The target is a superfamily II DNA or RNA helicase from Eubacteriales, or possibly one domain of it.

Target sequence: MIISENDKIQDIISGLETAYIDSNINSNLAYRPEFISNDYKKGKKVLVSIENELRKCDEFSISVAFITMSGITPLLQILKELEEKNIPGKILTTNYLNFSEPEALSKLSELKNIELKMFCTNDTTGGFHTKGYIFREQEIYKIIIGSSNMTLSAITKNREWNTKIVSTSQGKMANEILEECDIEIDKGYIKEVIYRCGR

Starting nanobody binder, numbered sequentially rather than by an antibody scheme: QVKLEESGGGLVQAGGSLRLSCAASGSTDDILGMGWFRQAPGKEREFVADIIFESGNTYYADSVKGRFTIYRDNYKNTVYLQMNSLKPEDTAVYYCNAPDDLRAIGYWGQGTQVTVSS

This is the structural model for those sequences.
């Protein structure tokens, strides 16, 4: 009659703890996939997850449709610390509707460790919708993917749904995400972005 | 889920002024800001001005800088474009737009005609 619901739940938990990092490595709690959201009742912010990963990474890549001054301001001190350590980073955004702020892009371009690119479109077709934050710490990739652009509301306040995945270069899902991110970064044709594409 | 309604367009003599309004309704919590584009006959749609809600920062195309002012009233869902010292070259259909930060899509109004006679 009843399969124990505890047995099903335990099987799911075990799969999540062992399957998402690397088929050859048993996972542990430090590498468990996470749901990351802004939840004011629990004091949770996407910003905190991004800050924690930036402080630990050896390399980062960020691909988001929108970047605002308010969105990067809480991260600027961390990014300057990464610059001093020569931690390389790549940031891709868009000129979609001209809502990535020129001031924010100018601030990011001042950081010598960051390769900033913009995906430019001629109109409102909006072919760029990714929202991904990729951090490498030694052999470990930590990937936050979901709904959060680099705007203050998206990282602190709005109902945002993101998943944090932990893997290595041998993880199939991580490889697929990294491959997609590299393709979109390669499509960014502009190294200096301020007021390009009609601004 | 967001609707944008423009108003305030019309016919005006060169050197005159108009104020356009754009009211946003619906699920507006994720709207990053609001702005204006315009399209003259036979030309591509071009950026005019926008305002970023989080910071209050405003940005203008060079062709309108100093003559146009974009601002948000104290009621957060309406944005205005004050257009002063209008020129015949400002004749266009003016479109309000708003990006949805969550979905990375843009909402557009139906447009309002501005005609500046010489």
């Amino acid at each position: 009659m009843i399969i124990s619901e505890n047995d099903k739940i335990q099987d799911i938990i075990s799969g999540l703890e062992t399957a998402y990092i690397d088929s050859n490595i048993n996972s542990n709690l430090a590498y468990r996939p996470e749901f990351i959201s802004n939840d004011y009742k629990k004091g949770k912010k996407v910003l905190v997850s991004i800050e924690n990963e930036l402080r630990k990474c050896d390399e980062f890549s960020i691909s988001v449709a929108f970047i605002t001054m308010s969105g990067i301001t809480p991260l600027l001190q961390i990014l300057k610390e990464l610059e001093e350590k020569n931690i390389p980073g790549k940031i891709l955004t868009t000129n979609y509707l001209n809502f990535s702020e020129p001031e924010a892009l100018s601030k990011l371009s001042e950081l010598k460790n960051i390769e900033l690119k913009m995906f430019c479109t001629n109109d409102t077709t909006g072919g760029f919708h990714t929202k991904g934050y990729i951090f490498r710490e030694q052999e470990i990739y930590k990937i936050i993917i979901g709904s959060s652009n680099m705007t203050l509301s998206a990282i602190t306040k709005n109902r945002e749904w993101n998943t944090k995945i932990v893997s290595t270069s041998q993880g199939k899902m991580a490889n697929e995400i990294l491959e997609e991110c590299d393709i979109e970064i390669d499509k960014g044709y502009i190294k200096e972005v301020i007021y390009r594409c009609g601004r | 889920q967001v609707k944008l309604e423009e108003s305030g367009g019309g016919l005006v003599q060169a050197g005159g002024s108009l104020r356009l309004s754009c009211a946003a309704s619906g699920s507006t919590d994720d709207i990053l800001g609001m702005g204006w584009f315009r399209q003259a006959p036979g030309k591509e749609r071009e950026f005019v001005a926008d305002i970023i809600f989080e910071s209050g920062n405003t940005y203008y195309a060079d062709s309108v800088k100093g003559r146009f002012t974009i601002y948000r009233d104290n009621y957060k869902n309406t944005v205005y474009l004050q257009m002063n010292s209008l020129k015949p070259e400002d004749t266009a259909v003016y479109y309000c737009n708003a990006p949805d930060d969550l979905r990375a899509i843009g909402y557009w109004g139906q447009g309002t005609q501005v005609t500046v006679s010489s």

Every structure and outcome below is a computed view of the interface, and none comes from an experiment.

## Variant 1: position 32

Histidine in place of Leu32, in the binder's CDR1, scores below the starting design. The leucine rests against target Phe66, Phe99 and Thr151, whereas the histidine cannot be placed reliably. A polar ring may suit this largely nonpolar patch poorly, and Leu32 stays.

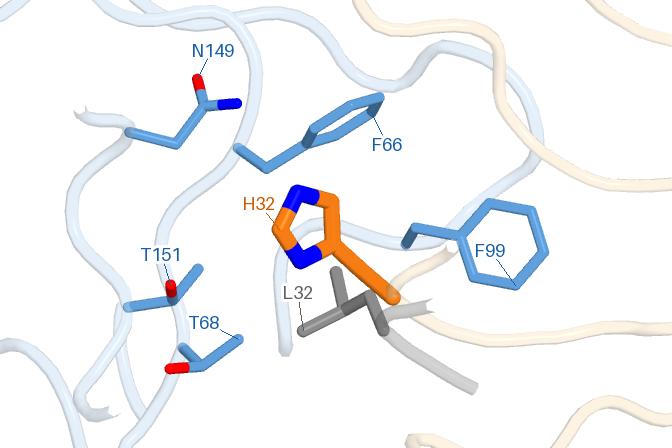
Histidine (orange) in place of binder Leu32 (gray), with target Phe66, Thr68, Phe99, Asn149 and Thr151 in blue. Each close-up shows one of several predicted models, with close polar atoms joined by dashes; the text goes by what most predictions agree on, which may be fewer bonds.

## Variant 2: position 99

Leucine in place of Pro99, in the binder's CDR3, scores above the starting design. Both residues touch target Phe66 and Phe99, but leucine trades a contact with target Leu97 for one with Tyr96. Its longer, flexible side chain probably fits these aromatic rings better. The replacement is carried forward.

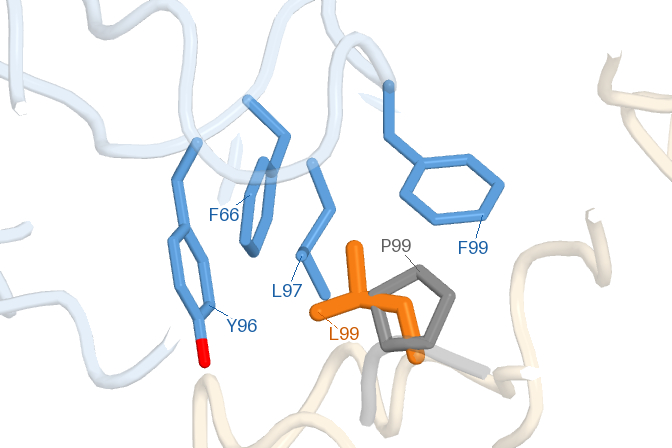
Leucine in place of binder Pro99, with target Phe66, Tyr96, Leu97 and Phe99.

## Variant 3: position 102

With tryptophan in place of Leu102 in CDR3, the binder scores level with the best design so far. Leucine only grazes target Lys131, Ser147 and Glu160. Tryptophan lies against Ser147 and hydrogen bonds to Lys131 through its backbone, but binder Glu54 loses a hydrogen bond to target Ser153. The gains and loss may cancel, and Leu102 is kept.

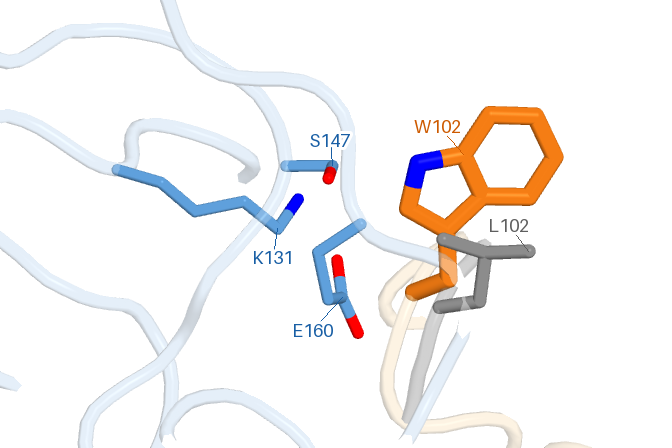
Tryptophan in place of binder Leu102, with target Lys131, Ser147 and Glu160.

## Variant 4: position 103

Lysine in place of Arg103 in CDR3 scores about the same as the best design so far. Both side chains are positively charged and hardly reach target His129, so little changes at the interface. Arg103 remains.

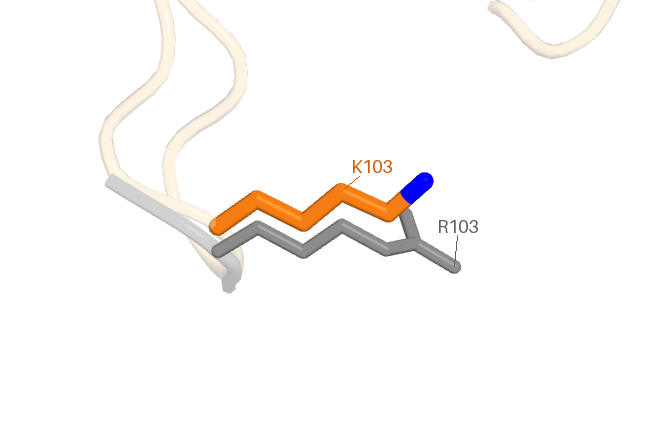
Lysine in place of binder Arg103, with no target residue near enough to draw.

## Variant 5: position 59

Asparagine in place of Tyr59 in CDR2 scores on a par with the best design so far. Tyrosine hydrogen bonds to target Glu101 and lies against Glu101 and Pro102, while the shorter asparagine only brushes them. The contacts do not explain why this loss is tolerated. Tyr59 is retained.

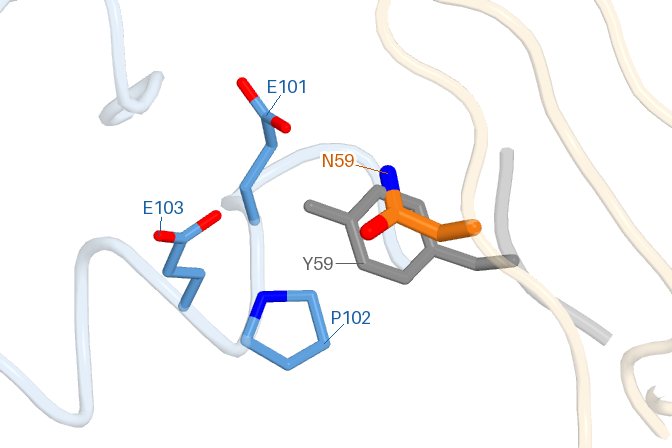
Asparagine in place of binder Tyr59, with target Glu101, Pro102 and Glu103.

## Variant 6: position 102

The variant with tyrosine in place of Leu102 in CDR3 roughly matches the best design so far. Like tryptophan, tyrosine exchanges leucine's faint contacts for packing against target Ser147 and a hydrogen bond from its backbone to target Lys131. An aromatic ring seems to gain little on this polar surface, and leucine stays.

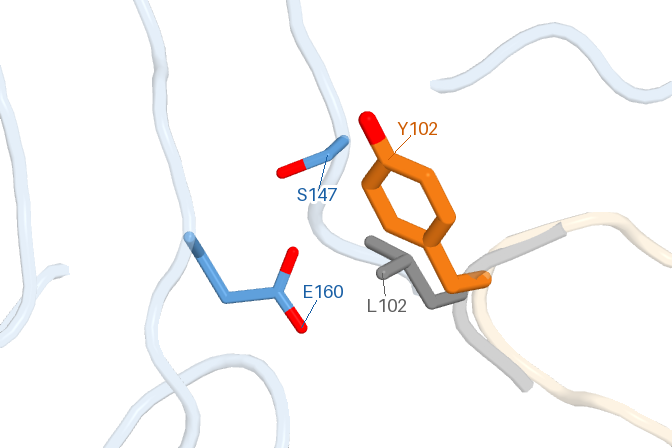
Tyrosine in place of binder Leu102, with target Ser147 and Glu160.

## Variant 7: position 55

Asparagine in place of Ser55 in CDR2 scores above the best design so far. Serine scarcely reaches target Glu101, whereas asparagine hydrogen bonds to target Glu101 and Ser70 and sits against the latter. The longer amide, both a donor and an acceptor, appears well suited to bridging them.

Elsewhere, binder Glu54 settles against target Thr68, and binder Leu102 meets target Ser147 and bonds through its backbone to target Lys131. Asn55 is carried forward alongside Leu99.

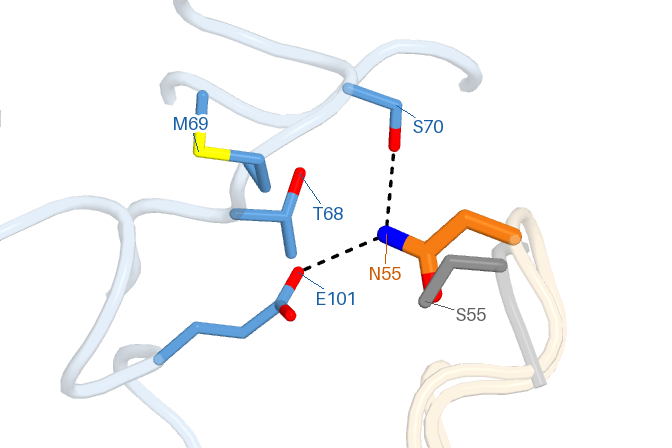
Asparagine in place of binder Ser55, with target Thr68, Met69, Ser70 and Glu101.

## Variant 8: position 101

Leucine in place of Asp101 in CDR3 scores far below the best design so far. The aspartate side chain hydrogen bonds to target Asn149 and Thr151, and its backbone also bonds to Asn149. Leucine merely leans on Asn149, probably leaving the target's amide and hydroxyl groups without a partner. Binder Leu32 also loses its packing against target Thr68 and Thr151, as does binder Asn55 against target Ser70. Asp101 is kept.

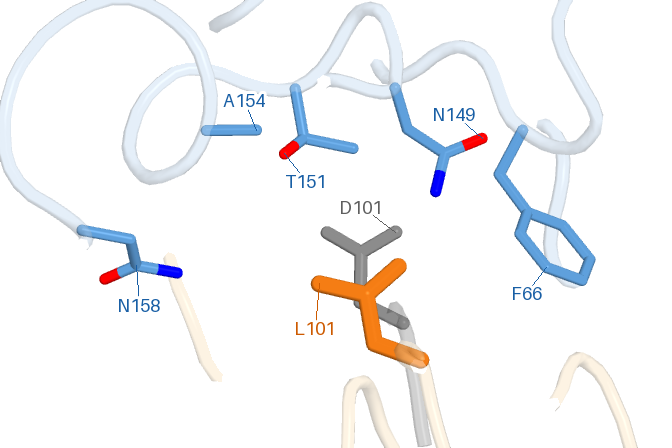
Leucine in place of binder Asp101, with target Phe66, Asn149, Thr151, Ala154 and Asn158.

## Variant 9: position 105

Valine in place of Ile105 in CDR3 leaves the binder level with the best design so far. Either residue makes only glancing contact with target Tyr96, so the extra carbon appears to matter little. Binder Asn55 loses its packing against target Ser70 at no evident cost. Ile105 stays.

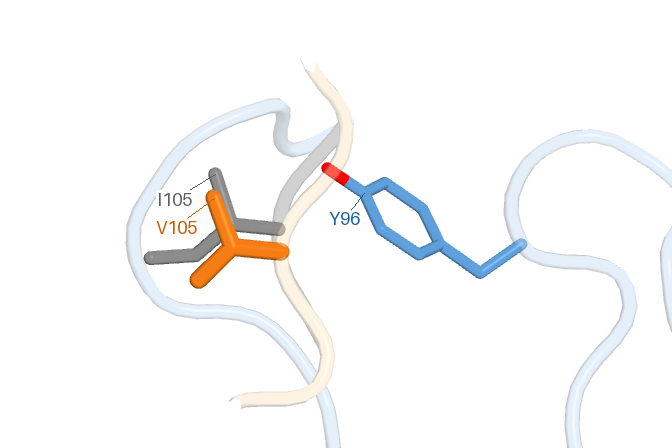
Valine in place of binder Ile105, with target Tyr96.

## Variant 10: position 59

With threonine in place of Tyr59 in CDR2, the binder scores far below the best design so far. Tyrosine here lies along target Glu101, Pro102 and Glu103 and hydrogen bonds to Glu101, while threonine keeps only the Pro102 contact.

Lost contacts alone do not explain the drop, since asparagine gives up similar ones without penalty. Threonine's branching near the backbone may matter, or the position may be more sensitive now that binder Asn55 is present. Tyr59 remains.

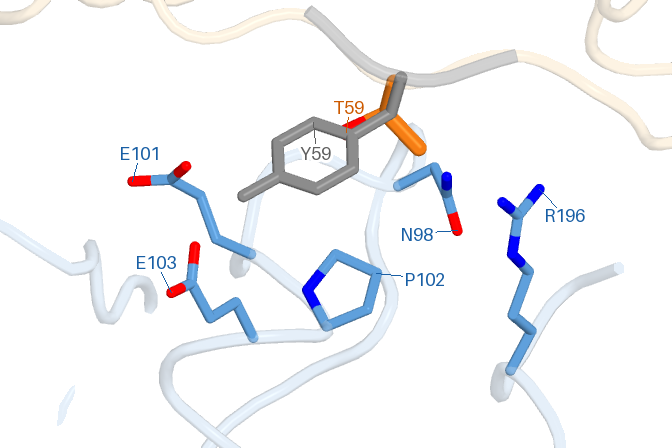
Threonine in place of binder Tyr59, with target Asn98, Glu101, Pro102 and Glu103.

## Variant 11: position 99

Phenylalanine in place of Leu99 in CDR3 scores far below the best design so far. Leucine nestles among target Phe66, Tyr96 and Phe99, but the prediction gives no dependable position for the new ring. Taken with the proline result, this suggests a space that accommodates leucine but not a larger, rigid side chain. Leu99 is retained.

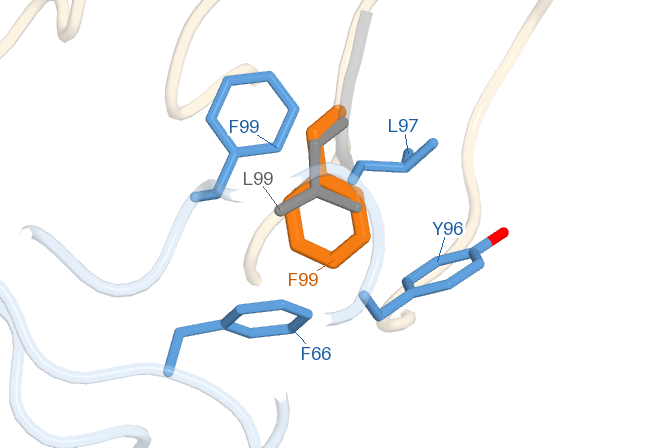
Phenylalanine in place of binder Leu99, with target Phe66, Tyr96, Leu97 and Phe99.

## Variant 12: position 104

The variant with asparagine in place of Ala104 in CDR3 scores above the best design so far. Alanine touches target Phe66 and His129. Asparagine keeps the Phe66 contact and hydrogen bonds to target Asn149 and the backbone of target Phe128, so the benefit plausibly comes from polar groups that a methyl cannot engage.

Binder Asp101 gains a bond from its backbone to target Lys131 and packing against target Thr151, while binder Leu102 loses its packing against target Ser147. Asn104 is carried forward.

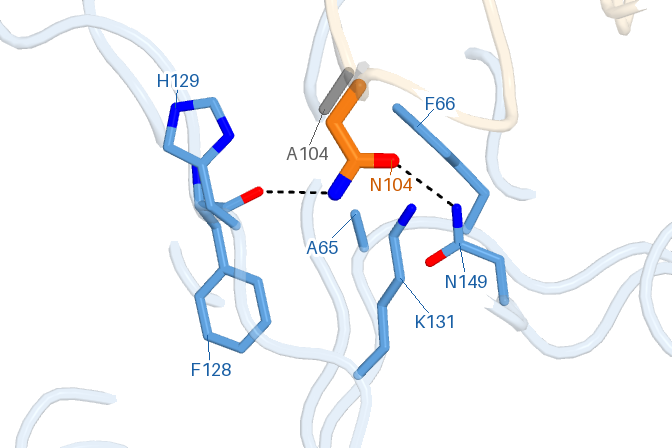
Asparagine in place of binder Ala104, with target Ala65, Phe66, Phe128, His129, Lys131 and Asn149.

## Variant 13: position 102

Tryptophan in place of Leu102, now with Asn104 in CDR3, scores about the same as the best design so far. The hydrogen bond to target Lys131 persists, as it comes from the binder's backbone, and the ring adds contact with target Ser147. Binder Asp101 shifts its packing from target Thr151 to Asn149. Extra bulk again brings no clear benefit, and Leu102 stays.

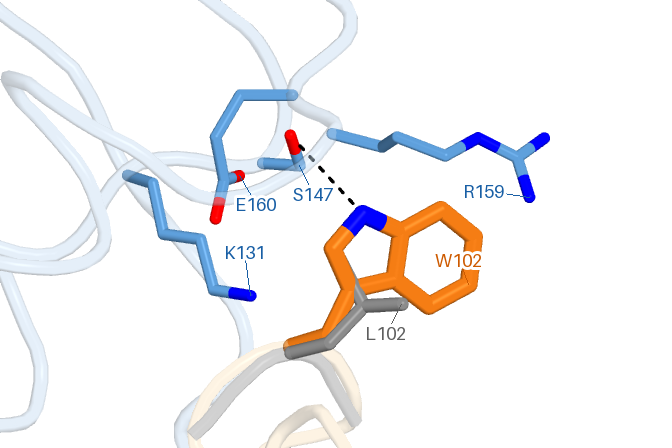
Tryptophan in place of binder Leu102, with target Lys131, Ser147, Arg159 and Glu160.

## Variant 14: position 50

Asparagine in place of Asp50 in CDR2 scores above the best design so far. Both residues rest against target Phe99, but asparagine adds a hydrogen bond to the backbone of target Asn98. The amide has nearly the same shape as the carboxylate, yet it can donate a hydrogen bond and is probably easier to bury beside an aromatic ring. Asn50 is carried forward.

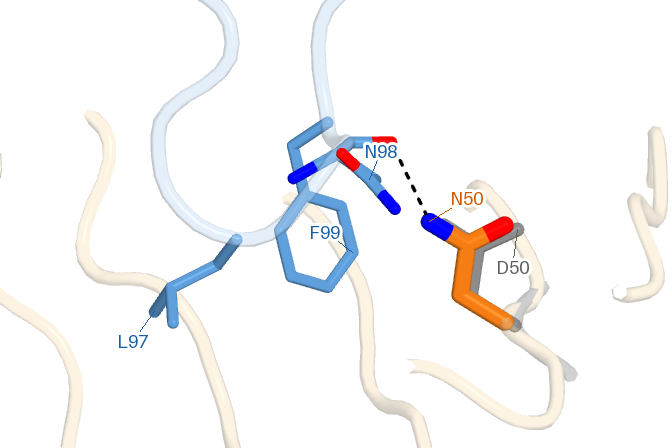
Asparagine in place of binder Asp50, with target Leu97, Asn98 and Phe99.

## Variant 15: position 97

Valine in place of Asn97, at the base of CDR3, scores on a par with the best design so far. Neither residue does more than skim target Leu97 and Phe99, so valine is probably too distant to exploit their nonpolar surface. Binder Asn55 loses its packing against target Ser70. Asn97 is kept.

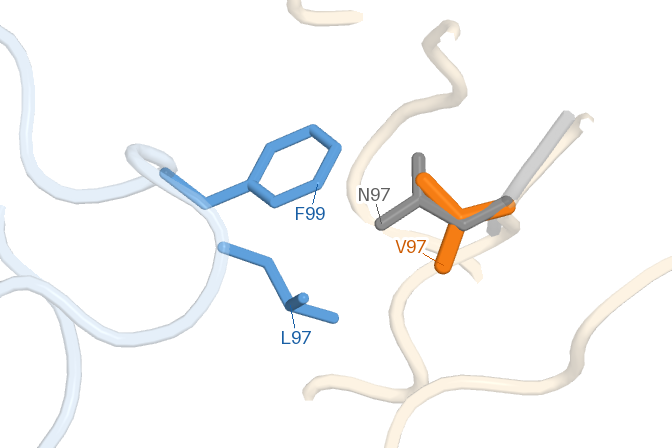
Valine in place of binder Asn97, with target Leu97 and Phe99.

## Variant 16: position 30

With glycine in place of Asp30 in CDR1, the binder scores below the best design so far. Aspartate has only marginal contact with target Asn158, and glycine has no consistent contact. Further away, binder Asn55 loses its packing against target Ser70, and the backbone of binder Asp101 loses its bond to target Lys131. Glycine may act indirectly by loosening the loop. Asp30 remains.

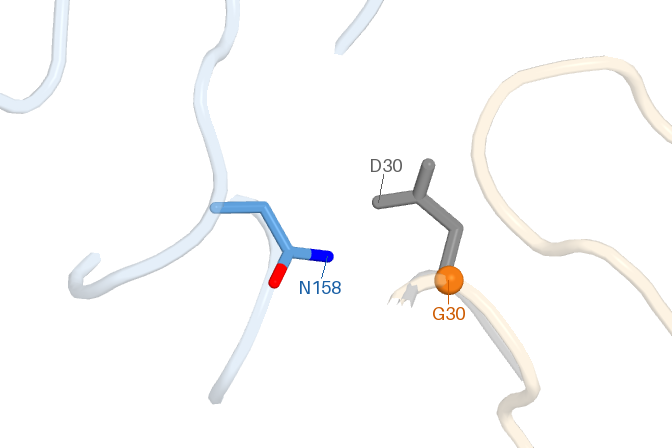
Glycine in place of binder Asp30, with target Asn158.

## Variant 17: position 101

Leucine in place of Asp101, now in a binder carrying Asn50 and Asn104, scores below the best design so far. Leucine lies against target Asn149 and Thr151 but forfeits the hydrogen bonds to them and to target Lys131. Binder Tyr59 gains contact with target Glu103, but binder Leu32, Leu102 and Asn104 lose contacts with target Phe66, Lys131 and Ala65, respectively. Nonpolar contact again seems a poor substitute for hydrogen bonding here, and Asp101 stays.

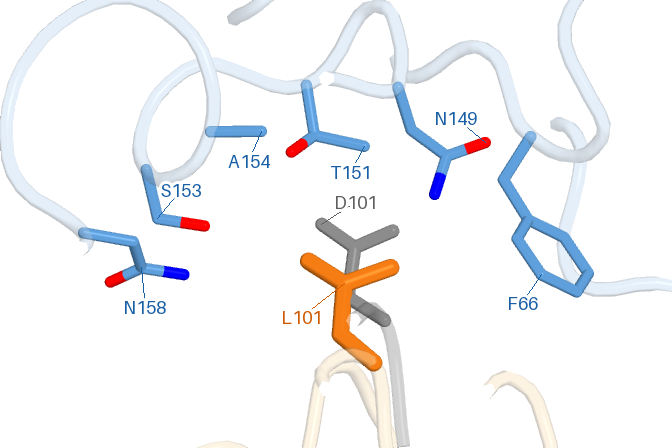
Leucine in place of binder Asp101, with target Phe66, Asn149, Thr151, Ser153, Ala154 and Asn158.

## The resulting design

The best design overall has asparagine in place of each of Asp50, Ser55 and Ala104, and leucine in place of Pro99. It scores far above the starting design, and its interface is predicted with confidence.

Final sequence: QVKLEESGGGLVQAGGSLRLSCAASGSTDDILGMGWFRQAPGKEREFVANIIFENGNTYYADSVKGRFTIYRDNYKNTVYLQMNSLKPEDTAVYYCNALDDLRNIGYWGQGTQVTVSS

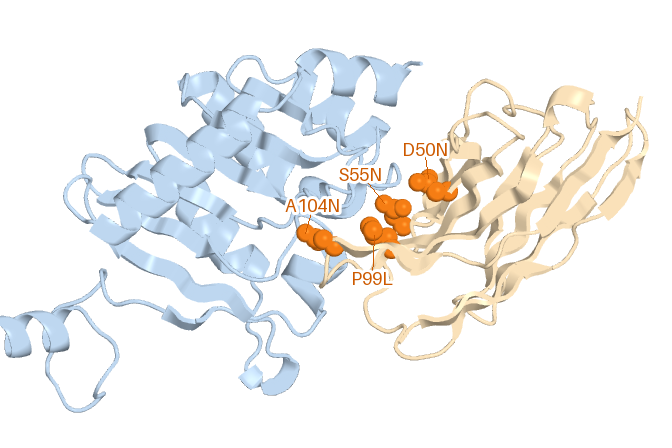
The whole complex, with the target in pale blue, the binder in pale orange and the replaced side chains as orange spheres.

## What the predictions favor

At the target's aromatic patch of Phe66, Tyr96 and Phe99, the predictions favor medium-sized aliphatic side chains, namely leucine at binder positions 32 and 99. Binder Phe37, Phe47, Ile52 and Trp108 add packing along the target loop from Leu97 to Glu101, although no variant tests them.

Around that patch, they favor side chains that form hydrogen bonds. In CDR3, aspartate at 101 pairs with target Asn149 and Thr151, and asparagine at 104 also engages Asn149. In CDR2, asparagine at 50 reaches the backbone of target Asn98, asparagine at 55 links target Ser70 and Glu101, and tyrosine at 59 bonds to Glu101. Binder Glu54, Asn57 and the Gly106 backbone supply further modelled hydrogen bonds but are likewise untested.

The replacements to avoid in the binder are leucine at 101, phenylalanine at 99, threonine at 59, histidine at 32 and glycine at 30. Aromatic rings at 102 and the small changes at the peripheral positions 97, 103 and 105 make little difference. Overall, the predictions favor a close aliphatic fit at the aromatic patch, surrounded by polar side chains long enough to reach their partners.